Engineer: The target is a putative pre-16S rRNA nuclease from Bacillota, possibly a single domain of it: MQRVVGLDVGNKTIGVAVSDPLGLTAQGVTVLKRSQLTADVEAVINILERYQTQEVVIGLPLNMNGTKGPQAQVAEDFGAALQEQGIKISFIDERLTSVAAERVLLAGDVRRAKRKQVIDMLAAQLILEVYLQRRQAK

The starting binder is this nanobody: EVQLVESGGGLVQPGGSLRLSCTASGMTSDILLMGWYRQAPGNQRELAATINSNGRTAYADSVKGRFTISRDKNTVYLQMNSLKPEDTAVYYCHLRRIISDDSARRYWGQGTQVTVSS

Predicted starting complex, target first:
Amino acid sequence: MQRVVGLDVGNKTIGVAVSDPLGLTAQGVTVLKRSQLTADVEAVINILERYQTQEVVIGLPLNMNGTKGPQAQVAEDFGAALQEQGIKISFIDERLTSVAAERVLLAGDVRRAKRKQVIDMLAAQLILEVYLQRRQAK
Amino acid sequence: EVQLVESGGGLVQPGGSLRLSCTASGMTSDILLMGWYRQAPGNQRELAATINSNGRTAYADSVKGRFTISRDKNTVYLQMNSLKPEDTAVYYCHLRRIISDDSARRYWGQGTQVTVSS
Repeated sequence: MQRVVGLDVGNKTIGVAVSDPLGLTAQGVTVLKRSQLTADVEAVINILERYQTQEVVIGLPLNMNGTKGPQAQVAEDFGAALQEQGIKISFIDERLTSVAAERVLLAGDVRRAKRKQVIDMLAAQLILEVYLQRRQAK
Repeated sequence: EVQLVESGGGLVQPGGSLRLSCTASGMTSDILLMGWYRQAPGNQRELAATINSNGRTAYADSVKGRFTISRDKNTVYLQMNSLKPEDTAVYYCHLRRIISDDSARRYWGQGTQVTVSS
């Protein structure tokens, strides 16, 4: 079994989570501050090398009516840049999973400063958890 | 560590009701979410209902208006009304708690079977 990395790609930050070596659970790693696409891709590749994996899942935050907004385009563009580097990319549609519901509820708990960092990473954890669960069902 | 104990599953006819409960014990500080996922044979595990530490709730569209989640301290309840055959699944209690400055962990119960058939 191989680790998988989950990404919550935004305009200003990238949330990062990683699975255990058996691909069963997800744990937050960090939140990267975005600068330029090439530097951001390199930063993610360095994390992939650290965890010895080439498999990445990215959340796709479509609008509720199914159209792509700016956030979904940002995620797809980043995924394409990683694919050019030979990385295996999968997308999780956030509308139809627990990710959307849990993001909303967790945003309501950000009143304490130290909880904010955990909550910022939780989106990547949620995305990765959905992917791992679906992979086990195959 | 955290332990989750579920109860309340069973066999019921369409249109009937069941109430699930789940009690968390062990290390239960810093709970962010509690709730219920379900998995029918051949399907992916999906969210049914969840509740945060402030009492706000979220439901899957398929159960809105029929299921009600509530929480009393470390126990979460799911009232399931107007049950349909499509609600047949194993229902898993879950919770998510902060375990460090950079990590929150999800815990699962063993699951309780709900069967809706005539």

Analyst: All structures and effects on binding here come from computation, not experiment.

Engineer: The first design is p.Leu32His, in the binder's CDR1, numbering straight along the chain. What does Leu32 touch?

Analyst: The starting binder has no reliable placement, so its contacts are unknown. The edit gives a poorer predicted binder. The histidine version is not placed reliably either, leaving no structural explanation.

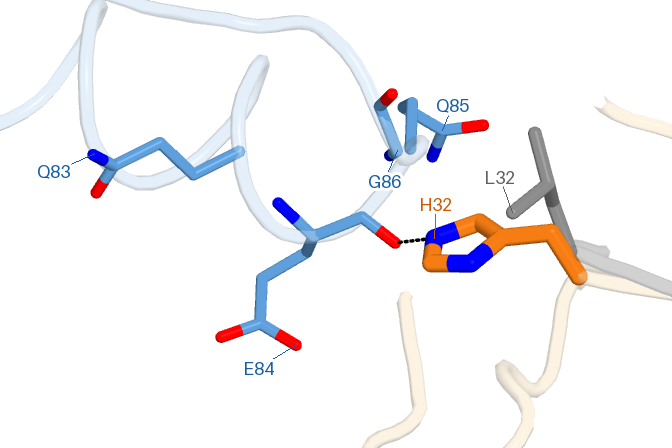
The p.Leu32His site with the old binder laid onto the new pose, showing the old side chain in gray, the new in orange, and target residues Gln83, Glu84, Gln85 and Gly86 in blue. Here and below, any dashes link polar atoms that lie close in one sampled model; some don't hold up in repeat predictions, and the text doesn't count them.

Engineer: What about p.Arg56Asp, in CDR2, where the arginine's partners are also unknown?

Analyst: The modelled interaction gets stronger, and this becomes the baseline. The binder now has a credible position, with Asp56 grazing the target's Leu105 and Gly108. Reversing the charge may suit the approach to the target, but such light contacts explain little.

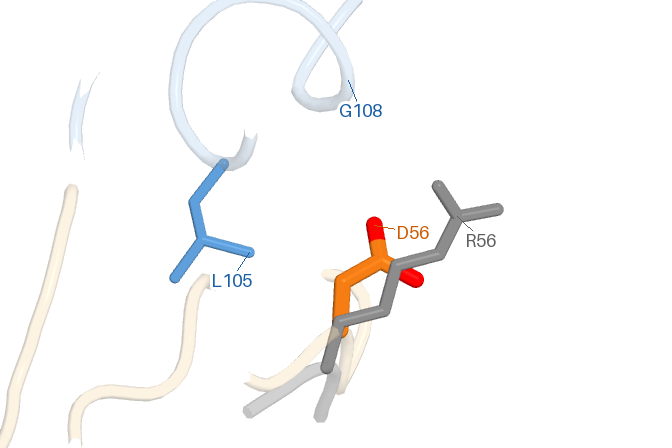
The p.Arg56Asp edit beside target Leu105 and Gly108.

Engineer: In CDR3, Ser103 rests against Gln27 on a target strand. How does p.Ser103Ala fare?

Analyst: It is predicted to be tolerated, with essentially no change, and the baseline keeps serine. Alanine only brushes the target's Val118. The serine hydroxyl seems to contribute little.

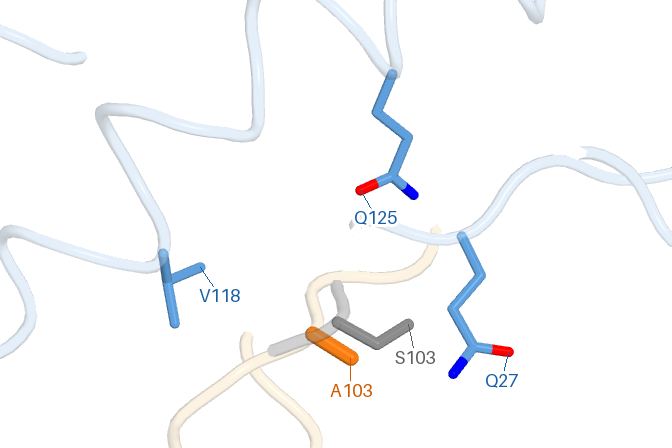
The p.Ser103Ala edit with target Gln27, Val118 and Gln125.

Engineer: Next is p.Ser53Arg + p.Ala104Val. Ser53, in CDR2, hydrogen-bonds to the target's Asp109. Ala104, in CDR3, touches target Leu122 and makes a backbone hydrogen bond to target Gln125.

Analyst: The pair is predicted to boost binding, and both edits enter the baseline. Arg53 forms a salt bridge with Asp109, though it also sits near the target's like-charged Arg115. Val104 keeps alanine's contacts and offers Leu122 more nonpolar surface. Elsewhere, binder Asp101 pairs with target Lys114 and binder Arg96 settles against target Glu102, while binder Ile98 leaves target Val118. Either edit could be responsible.

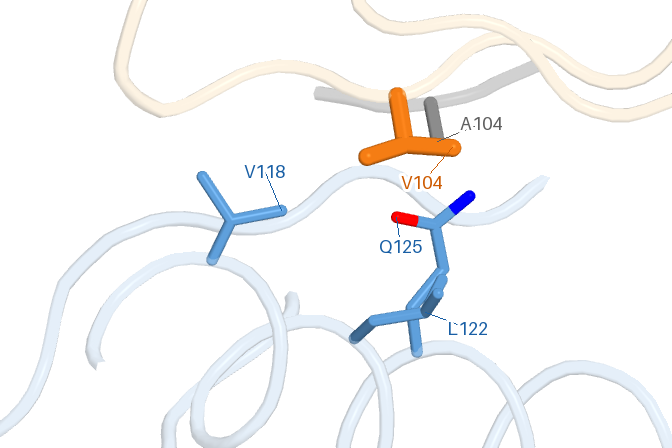
The p.Ala104Val edit with target Val118, Leu122 and Gln125.

Engineer: So Asp101, in CDR3, now lies against the target's Lys114 in a salt bridge. What does p.Asp101Met do?

Analyst: The modelled interaction gets much weaker, and the binder loses its defined position. Methionine cannot pair with lysine's charge, which plausibly matters in this baseline. Asp101 stays.

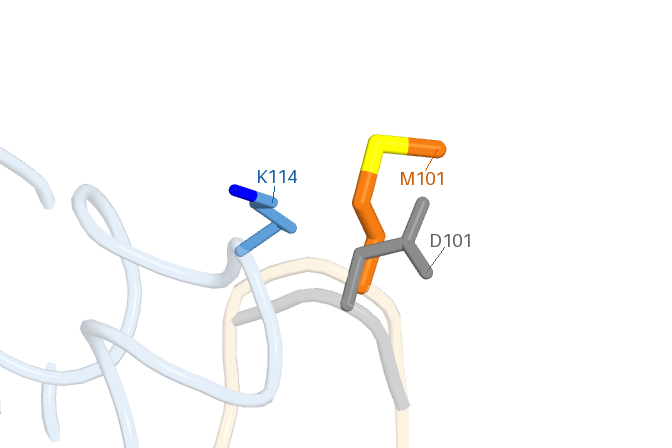
The p.Asp101Met edit near target Lys114.

Engineer: Take p.Arg53Phe + p.Arg96Ile. Arg53 pairs with target Asp109, close to target Arg115, and Arg96, in CDR3, forms salt bridges with target Glu102 and Glu129.

Analyst: That is a far poorer predicted binder, so neither edit is kept. No dependable arrangement emerges. Both edits put nonpolar side chains where arginines met acidic groups, a likely mismatch, but this design cannot divide the blame.

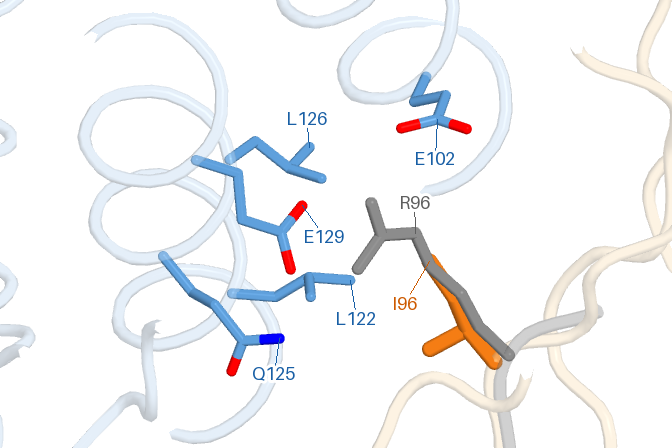
The p.Arg96Ile edit with target Glu102, Leu122, Gln125, Leu126 and Glu129.

Engineer: And p.Ile99Leu + p.Arg106Gln, both in CDR3? Ile99 has no lasting target contact, while Arg106 lies against target Glu129 in a salt bridge.

Analyst: Together they are computed to be favorable and join the baseline. Leu99 has no consistent partner either, and Gln106 only skims Glu129. Binder Asp101 also loses target Lys114, and binder Ala58 leaves target Ala101, so the contacts do not explain the gain. One possibility is that Glu129, already paired with binder Arg96, has little use for another arginine.

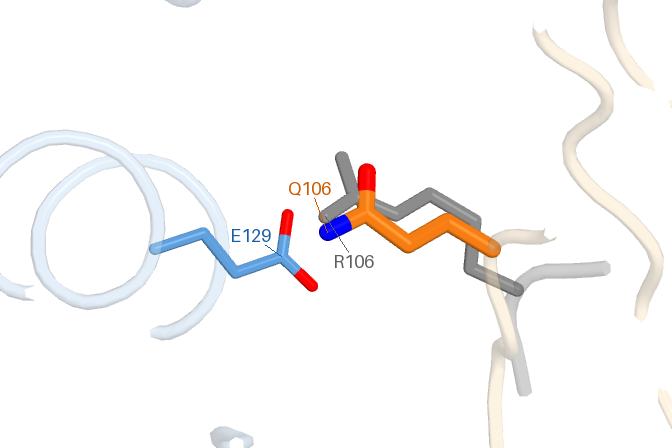
The p.Arg106Gln edit beside target Glu129.

Engineer: Arg96 still bridges the target's Glu102 and Glu129. What happens with p.Arg96Tyr?

Analyst: It is predicted to diminish binding sharply, and arginine stays. The binder can no longer be placed with confidence. Tyrosine offers bulk and a hydroxyl, but it probably cannot replace a positive charge between two glutamates.

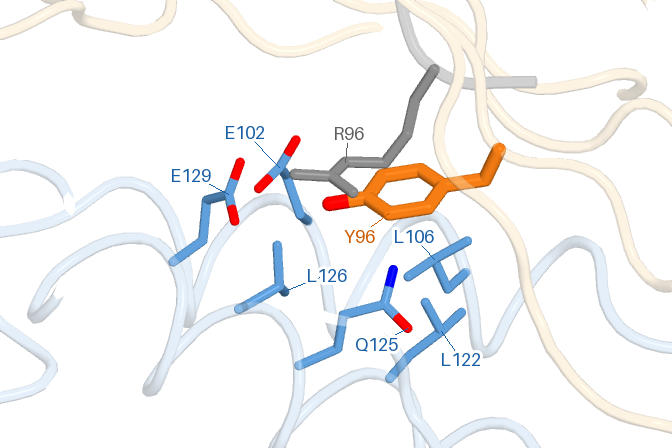
The p.Arg96Tyr edit with target Glu102, Leu106, Leu122, Gln125, Leu126 and Glu129.

Engineer: Consider p.Leu33Asp + p.Ile51Phe. Leu33, in CDR1, nestles against target Glu102, Leu105 and Leu106, and Ile51, in CDR2, just reaches Leu105.

Analyst: The combination is predicted to be severely damaging and is dropped. The binding arrangement becomes uncertain. Aspartate would bring a negative charge against leucines and a glutamate on a target helix, while phenylalanine might crowd its surroundings. Neither effect is isolated.

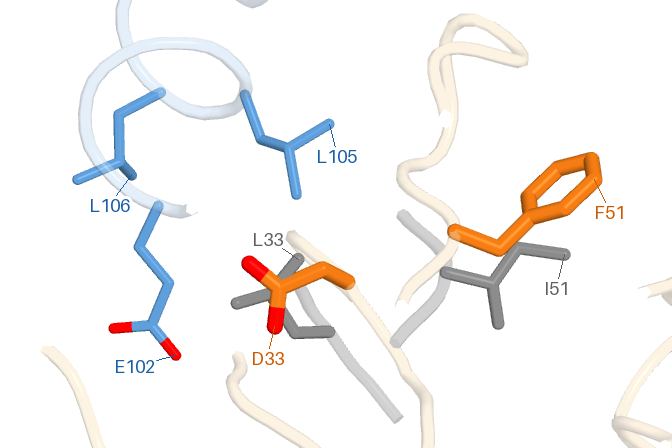
The p.Leu33Asp + p.Ile51Phe edits with target Glu102, Leu105 and Leu106.

Engineer: How about p.Arg53Ser, restoring the starting residue? The arginine currently lies against target Asp109 and forms a salt bridge with it.

Analyst: This is a better predicted binder and the new baseline. Ser53 hydrogen-bonds to Asp109 through both backbone and side chain. Binder Leu32 and Asn52 also close onto Asp109, and binder Asn54 meets target Arg112, although binder Val104 leaves target Leu122. A small polar residue seems to let the loops sit closer. This hints that valine drove the gain from p.Ser53Arg + p.Ala104Val, but the background has changed since.

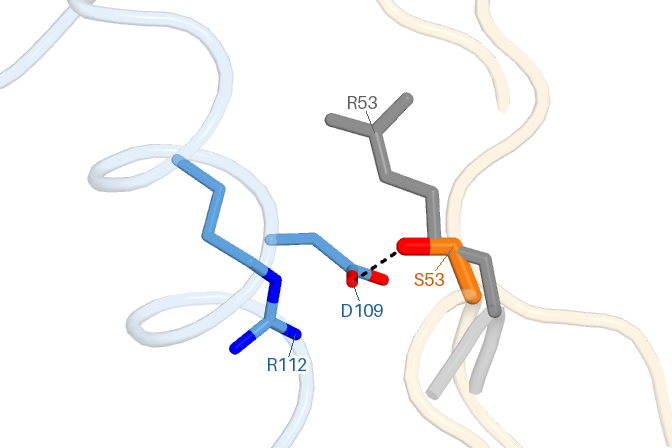
The p.Arg53Ser edit with target Asp109 and Arg112.

Engineer: Now p.Arg96Asn + p.Asp102Asn. Arg96 bridges target Glu102 and Glu129 and touches target Leu106. The binder's Asp102, in CDR3, pairs with Arg115 in a target loop and rests on target Val118.

Analyst: The modelled interaction gets far weaker, so the baseline stands. Asn96 makes only glancing contact with target Leu106 and Gln125. Asn102 keeps Val118 but holds Arg115 by just a hydrogen bond. Binder Tyr37 also loses target Ser98. New contacts, including binder Asp30 pairing with Arg115, do not compensate. The lost charge pairs are the likely cause, with each edit's share unknown.

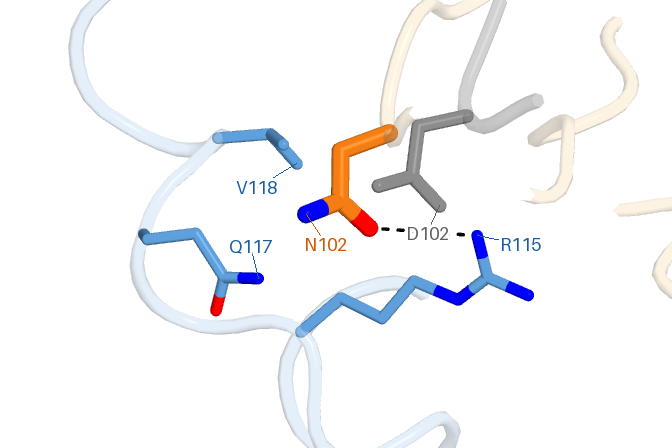
The p.Asp102Asn edit with target Arg115, Gln117 and Val118.

Engineer: Thr28, in CDR1, makes no persistent contact with the target. What comes of p.Thr28Val?

Analyst: It is computed to be unfavorable and is not kept. Valine has no regular partner either. Binder Leu32 and Asn52 ease away from target Asp109, and binder Arg45 from target Gln133, while binder Ile98 and Val104 regain target Val118 and Leu122. The threonine hydroxyl may help shape CDR1, so any effect is probably indirect.

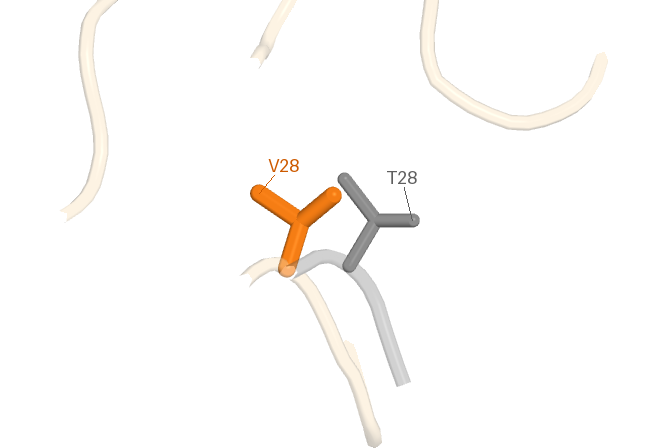
The p.Thr28Val edit, with no target residue close enough to be drawn.

Engineer: What about p.Asp102Trp, replacing the binder aspartate that pairs with target Arg115 and touches target Val118?

Analyst: The result is a poorer predicted binder, and Asp102 stays. Tryptophan lies against both residues but cannot form the salt bridge. Binder Ile98 also loses contact with Arg115, and binder Leu99 loses its backbone hydrogen bond to it. The aspartate apparently helps hold that arginine against CDR3.

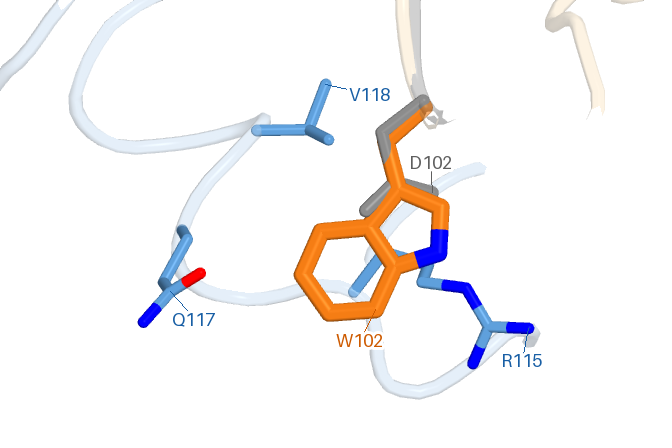
The p.Asp102Trp edit with target Arg115, Gln117 and Val118.

Engineer: Asn52, in CDR2, hydrogen-bonds to the backbone of target Leu105 and sits against that residue and target Asp109. How does p.Asn52Arg do?

Analyst: It is predicted to diminish binding greatly and is discarded. The model no longer settles on a position for the binder. Despite the nearby acid, arginine is probably too long for a spot where a short amide reaches the target's backbone.

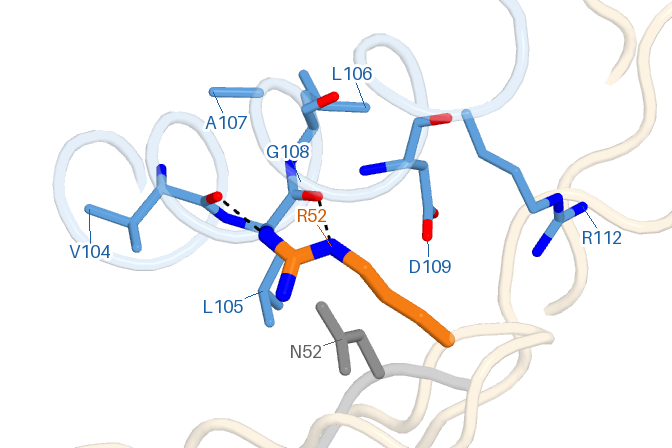
The p.Asn52Arg edit with target Val104 through Asp109, and Arg112.

Engineer: Then p.Thr28Val + p.Gln106Arg. Thr28 has no stable target partner, and Gln106 only grazes target Glu129.

Analyst: This is computed to be strongly unfavorable, leaving the baseline in place. Arg106 regains its salt bridge with Glu129, and Val28 still has no partner. Several shifts seen with p.Thr28Val recur, and binder Asn54 trades target Arg112 for a hydrogen bond to the backbone of target Gly108. Since p.Thr28Val alone costs less, the arginine seems to add to the loss. An extra salt bridge need not improve an interface.

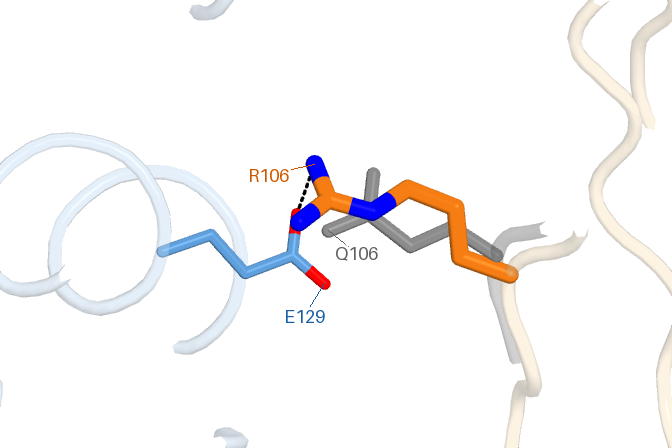
The p.Gln106Arg edit beside target Glu129.

Engineer: What does p.Arg96Ile do by itself? Arg96 still pairs with target Glu102 and Glu129 and leans on target Leu106.

Analyst: The modelled interaction gets much weaker, and the edit is rejected. No trustworthy placement remains. Isoleucine could suit the neighboring leucine but offers the glutamates nothing. Together with the tyrosine and asparagine designs, this points to a need for positive charge here.

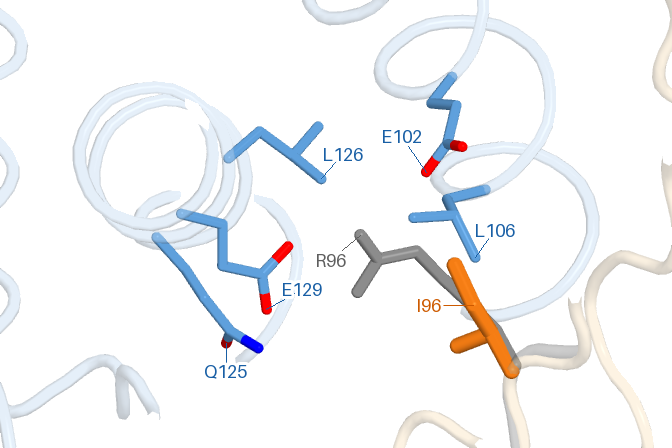
The p.Arg96Ile variant laid onto the earlier design's pose, with target Glu102, Leu106, Gln125, Leu126 and Glu129.

Engineer: Which design is best overall?

Analyst: The baseline reached with p.Arg53Ser. It differs from the start by p.Arg56Asp + p.Ile99Leu + p.Ala104Val + p.Arg106Gln and is a far better predicted binder, with a moderately confident interface. Its sequence is: EVQLVESGGGLVQPGGSLRLSCTASGMTSDILLMGWYRQAPGNQRELAATINSNGDTAYADSVKGRFTISRDKNTVYLQMNSLKPEDTAVYYCHLRRILSDDSVRQYWGQGTQVTVSS

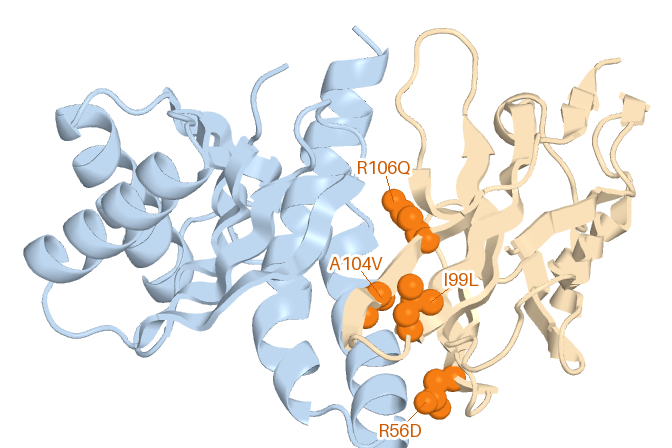
The whole final complex, with the target pale blue, the binder pale orange and side chains that differ from the start as orange spheres.

Engineer: What does this target want from a binder?

Analyst: The predictions favor matched charges on a mostly helical surface: binder Arg96 between target Glu102 and Glu129, and binder Asp102 against target Arg115. They favor compact polar residues at binder positions 52 and 53, beside target Leu105 and Asp109. The binder's Leu32 and Leu33 cover the target's leucine patch, and its Val104 backbone holds target Gln125. Framework residues Tyr37, Gln44, Arg45 and Leu47 extend the interface across target Ser98, Gln133 and Arg134, though no edit probes them.

Around that core, the predictions favor keeping binder Thr28, Asp56, Asp101 and Gln106, even where contacts give no clear reason. They argue against removing the charge at binder position 96 or 102, and against putting arginine at binder position 52, 53 or 106 simply because a target acid is within reach.